# Changing a minibinder against the PAN domain of EP1-like glycoprotein 2

The target is the PAN domain of EP1-like glycoprotein 2 from Arabidopsis thaliana.

Target sequence: CSGVKGKTVNYYKIVGVEHFTGPYVNDGQGPTSVNDCKAKCDRDCKCLGYFYKEKDKKCLLAPLLGTLIKDANTSSVAYIKY

Starting binder sequence: GALTYEEIAAVAEMAQNAPESLKMPLQNILAILIQFLKIAGAGIASKEEELKRLKKIREENPSLKELIEILEKKIKEYN

The two are predicted to dock like this:
Amino acid sequence: CSGVKGKTVNYYKIVGVEHFTGPYVNDGQGPTSVNDCKAKCDRDCKCLGYFYKEKDKKCLLAPLLGTLIKDANTSSVAYIKY
Amino acid sequence: GALTYEEIAAVAEMAQNAPESLKMPLQNILAILIQFLKIAGAGIASKEEELKRLKKIREENPSLKELIEILEKKIKEYN
């Protein structure tokens, strides 16, 4: 995605989902914050959303939005870029 | 009309107000629509995968059939 232009980036928040079943870019190097995860997705025009797992402080960036799976623990939050 | 972010907003509102049994299906429809518009805007859209995913949700959730058929038509007509 060349020619990236600054835009307001909004996210639809879904609580209690585990993750998409599609591919992820699992590039987390150790613990991170939800704000850092968002910033990574904001900067990446190929990122369509992200999952943040507070328990593990883990950031999963989604270049494709697969099927959302309900998380019985409700600790995972999905953020879908729109 | 063509598919726009207005449909995405409408589906998101429906998911907020829907019975619990329909929230996940509607949220998955929302994800499909957002992905389609992002990819179609880049000129690399494949309609087939999005339509296949919507068909599965339609078959699993008869109460959403009319909504999903409208959305499928809008995707098929998207330029």

All structures and binding outcomes here come from computation rather than measurement.

Mutant 1. Changing the binder with I34Q and R53L is predicted to weaken binding sharply. In the starting design, I34 on helix 2 rests against target L65, I80 and Y82, while R53 on helix 3 hydrogen-bonds to the backbone of target L65 and G66. Leucine's side chain cannot make those bonds, a possible cause, though the mutant has no reliable pose to inspect. The starting design remains the incumbent, the best so far.

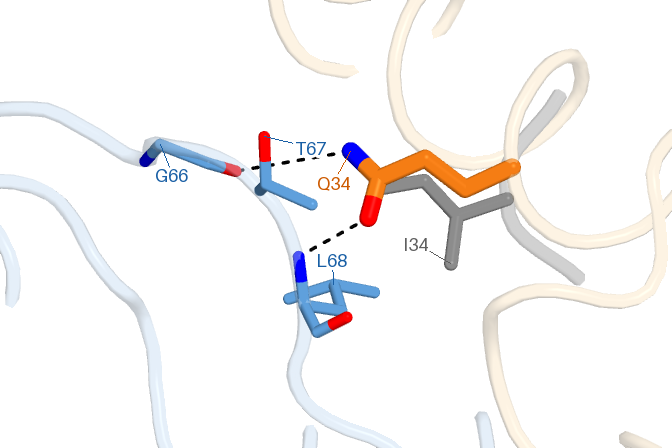
I34Q near target G66, T67 and L68, with the old binder laid onto the new pose; the old side chain is gray, the new one orange and target residues blue. Only one of the repeated predictions is pictured each time, with dashes for its possible hydrogen bonds; some don't hold up in repeat predictions, and the text doesn't count them.

Mutant 2. Together, Q27Y and I34N are predicted to strengthen binding. On helix 2, Y27 touches target I14 as the glutamine did, perhaps covering it better with its ring. N34 keeps only target I80 from the isoleucine's partners, but binder I8 now reaches target Y12 and binder L30 reaches target I80. Either change could be responsible, and both pass into the new incumbent.

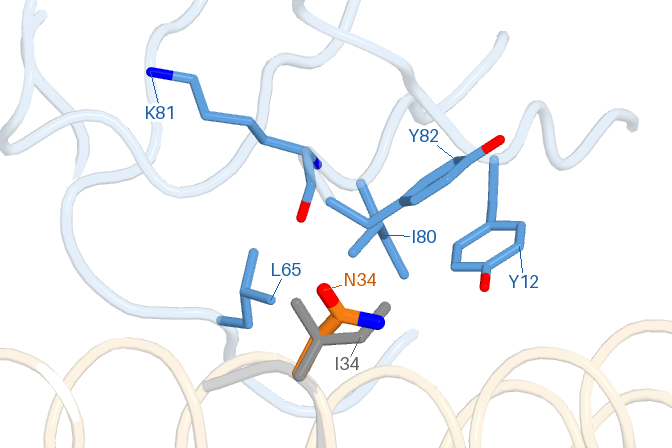
I34N with target Y12, L65, I80, K81 and Y82.

Mutant 3. The pair N28D and K38R, both on helix 2, is predicted to weaken binding. D28 keeps the hydrogen bond to the backbone of target L68 but loses target T67. R38 retains the lysine's contacts with target L48 and Y82, adding K81 and a bond to the Y82 backbone. Elsewhere, the recent I8 and L30 contacts disappear, as does the bond from binder R53 to target G66. These losses may outweigh the gains, and the incumbent stays.

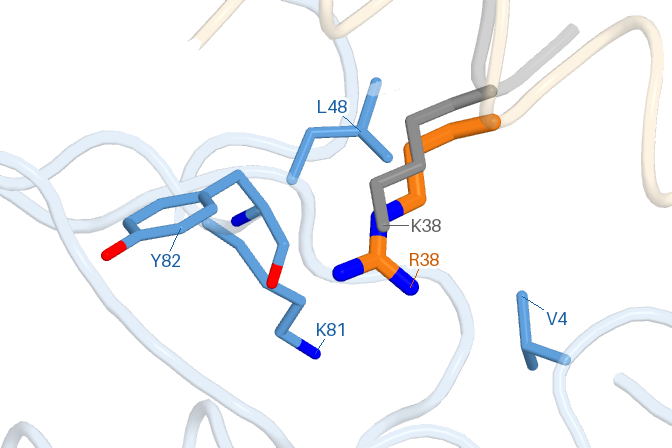
K38R with target V4, L48, K81 and Y82.

Mutant 4. Combining G1Q with K38R is also predicted to weaken binding. Binder position 1 lies in a loop and makes no lasting target contact in either form, so suspicion falls on the arginine. Here it touches target L48 and K81 but gives up Y82, while binder I8 shifts from target Y12 to Y82. The broader head of arginine may unsettle the nearby packing. Neither change is kept.

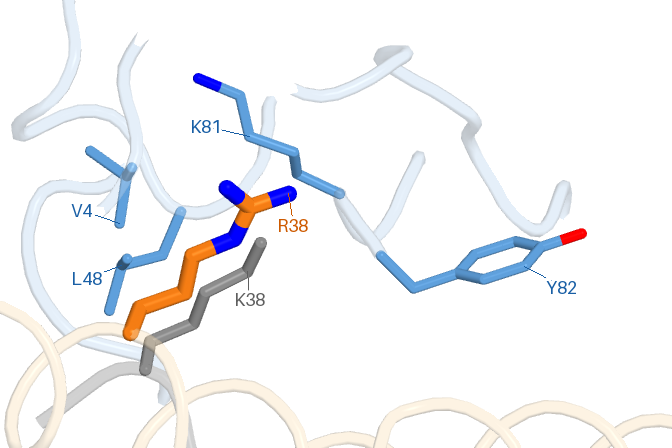
K38R in this mutant, beside target V4, L48, K81 and Y82.

Mutant 5. With A31S and I39R, both on helix 2, predicted binding weakens greatly. A31 sits against target L65 in the incumbent, whereas I39 has no consistent partner on the target. A hydroxyl may be unwelcome beside that leucine, or arginine may disturb the binder itself. The modelled complex is too uncertain to tell, and both changes are dropped.

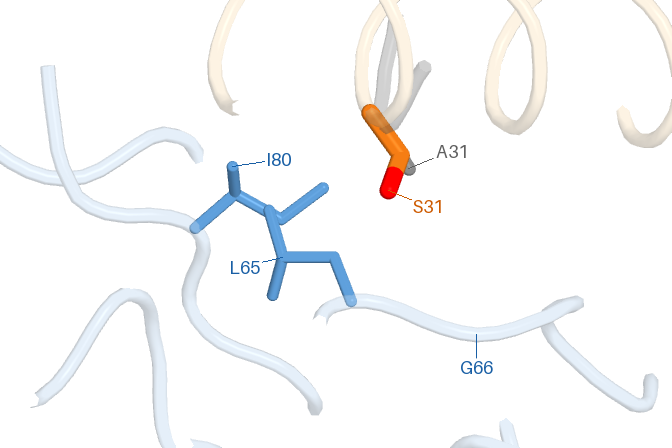
A31S near target L65, G66 and I80.

Mutant 6. I8S and N28Q are predicted to strengthen binding. On helix 1, S8 replaces a nonpolar contact with target Y12 with a hydrogen bond. Q28, one carbon longer than asparagine, still touches target T67 and bonds to the backbone of L68, and now bonds to that of G66 too. Binder N34 also gains a bond to the backbone of target K81. The added hydrogen bonding plausibly explains the gain, and this mutant becomes the incumbent.

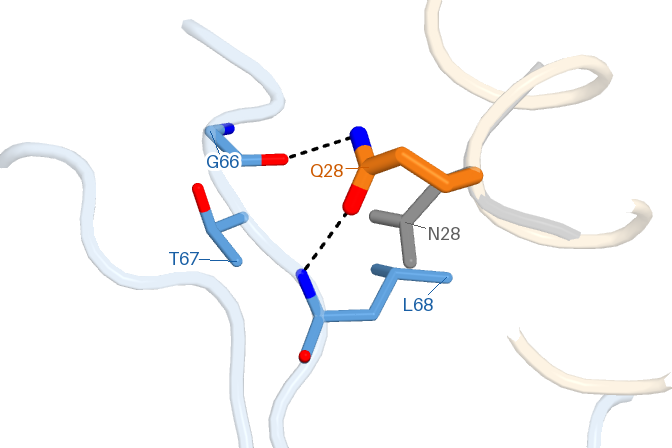
N28Q beside target G66, T67 and L68.

Mutant 7. Introducing M24A and L30I on helix 2 is predicted to weaken binding severely. The incumbent's M24 stretches across target V17, L68 and K70, and its L30 meets target Y12 and I80. Alanine lacks methionine's reach, and isoleucine branches closer to the backbone than leucine, so either could spoil the fit. No dependable pose emerges, and the incumbent holds.

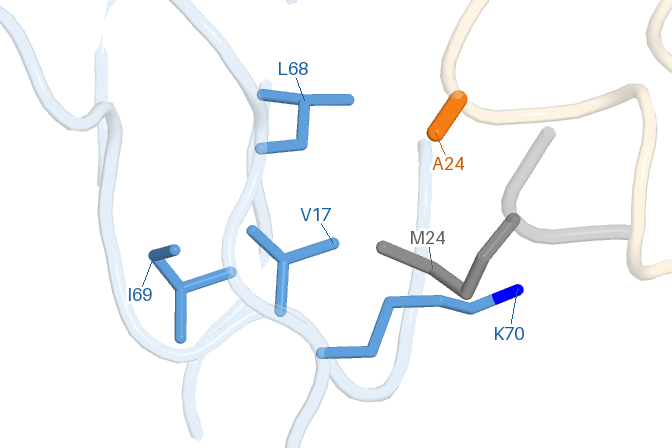
M24A with target V17, L68, I69 and K70.

Mutant 8. A12K with S21D gives much weaker predicted binding. Binder A12, on helix 1, lies against target Y12, while S21 on helix 2 makes no sustained contact. A long, charged lysine may suit that aromatic surface poorly, but the binder cannot be placed with confidence and the aspartate may contribute. Both are left behind.

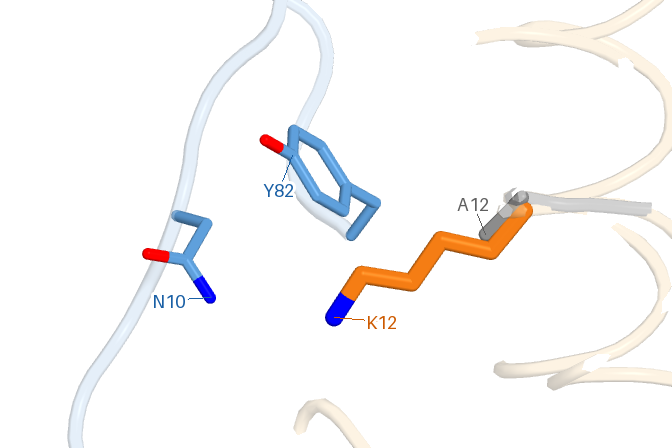
A12K near target N10 and Y82, with the old binder laid onto the new pose.

Mutant 9. The helix 1 changes Y5F and S8Y are predicted to weaken binding substantially. The first removes a hydroxyl from the ring that touches target Y82. The second puts a bulky ring where serine hydrogen-bonds to target Y12. Crowding at position 8 is a reasonable guess, with no trustworthy structure to confirm it. The incumbent is unchanged.

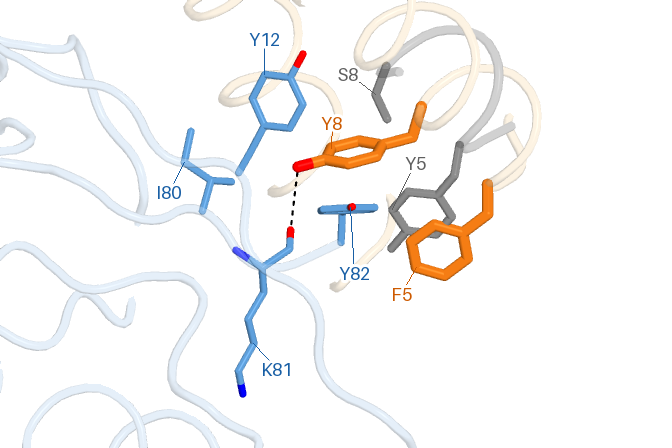
S8Y and Y5F with target Y12, I80, K81 and Y82.

Mutant 10. Q28E plus N34A is predicted to weaken binding by a wide margin. E28 keeps the bond to the backbone of target L68 but loses G66 and T67, perhaps because a carboxylate cannot donate hydrogen bonds as an amide can. A34 only grazes target L65, I80 and K81, without the asparagine's backbone bond, and binder L30 loses target I80. The incumbent keeps both amides.

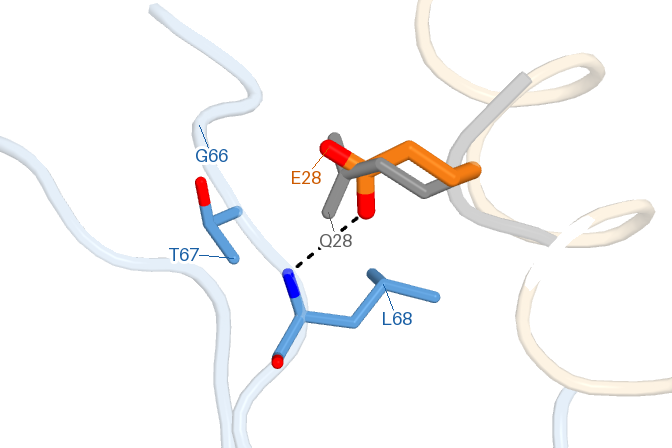
Q28E beside target G66, T67 and L68.

Mutant 11. After L30Y and Q35W, predicted binding is far weaker. In the incumbent, L30 fits against target Y12 and I80, while Q35, also on helix 2, touches target L48 and L64 and bonds to the backbone of L65. The larger rings may not fit, and tryptophan would probably forfeit that bond, although the new pose is unresolved. Neither change carries forward.

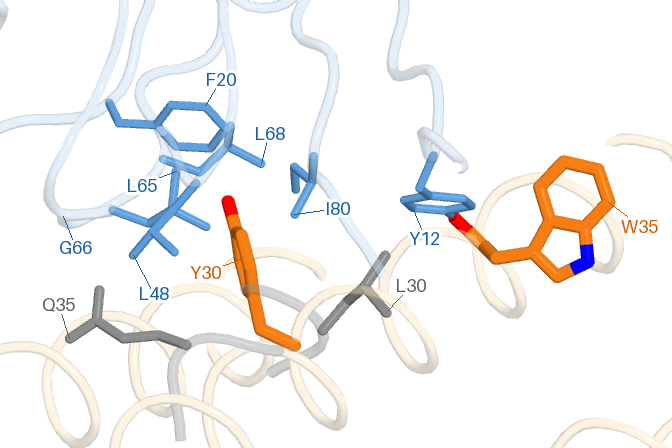
L30Y and Q35W among target residues including Y12, L48, L65 and I80.

Mutant 12. A12F and G41E are predicted to strengthen binding. F12 meets target Y12 as alanine did, but offers a whole aromatic ring, and binder S8 now nestles against that tyrosine as well as bonding to it. Position 41 on helix 2 has no persistent target contact before or after. Fuller packing around target Y12 therefore seems the likelier cause, though the changes are not tested apart. Both enter the incumbent.

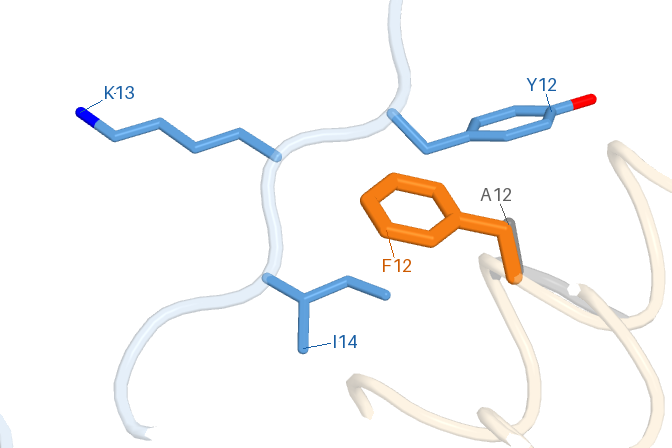
A12F with target Y12, K13 and I14.

Mutant 13. Pairing Y5E with N34V is predicted to weaken binding. E5 merely brushes target Y12 and Y82, where the tyrosine leaned on Y82. V34 still touches target Y12 and I80, but its side chain cannot bond to the K81 backbone. Binder L30 loses target I80, and target K7 forms a salt bridge with binder E41 while coming close to the like charge of binder K38. The salt bridge apparently does not cover the losses, and the incumbent stands.

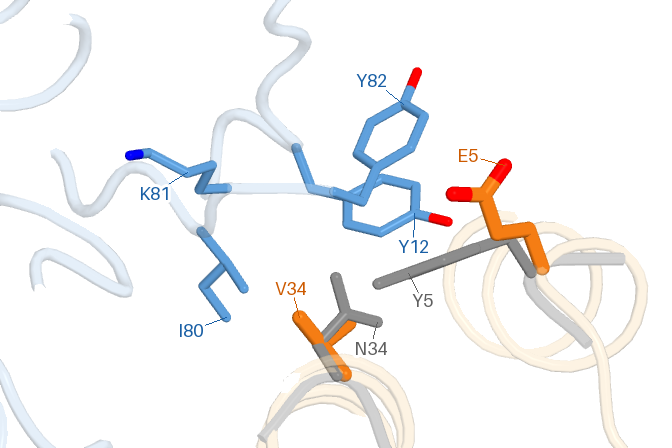
N34V and Y5E with target Y12, I80, K81 and Y82.

Mutant 14. F12Q together with A31F is predicted to weaken binding drastically. Glutamine removes the ring beside target Y12, and phenylalanine adds considerable bulk where a methyl group meets target L65. Lost packing, a clash or both could be at work, but no convincing pose is available to decide. Both changes are discarded.

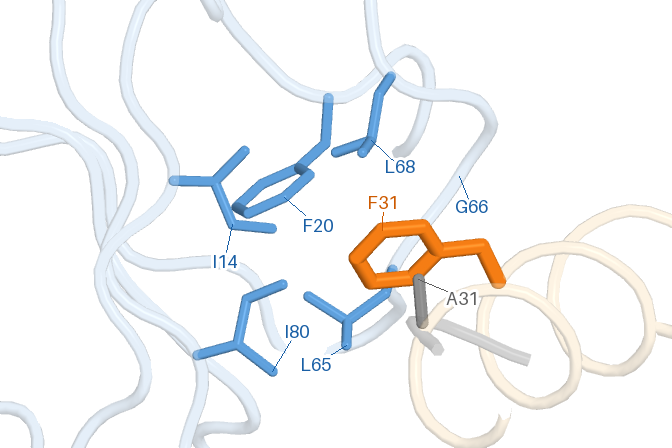
A31F among target I14, F20, L65, G66, L68 and I80.

The best design overall is mutant 12, which carries I8S, A12F, Q27Y, N28Q, I34N and G41E. It is predicted to bind far more strongly than the start, with moderate confidence in the modelled interface.

Final binder sequence: GALTYEESAAVFEMAQNAPESLKMPLYQILAILNQFLKIAEAGIASKEEELKRLKKIREENPSLKELIEILEKKIKEYN

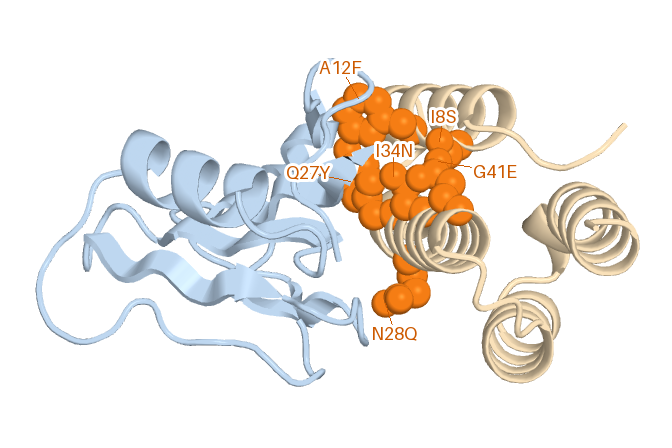
The whole final complex, with the target pale blue, the binder pale orange and side chains that differ from the start as orange spheres.

So what does this target want? Because the changes come in pairs, preferences at single positions are inferences. The predictions favor a helix 2 that lays well-sized side chains over the target's nonpolar surface: a long M24 on target V17 and L68, an aromatic Y27 on target I14, L30 on target Y12 and I80, and a small A31 on target L65. From helix 1, they favor a small polar S8 and an aromatic F12 around target Y12, with Y5 against target Y82.

They also favor hydrogen bonds to the target's backbone, made by the binder's amides Q28, N34 and Q35 and by R53. At binder position 38, lysine fares better than arginine. The changes they argue against are acids at 5 or 28, large rings at 8, 30, 31 or 35, long polar side chains at 12, a shortened side chain at 24, serine at 31, and replacement of N34 or R53.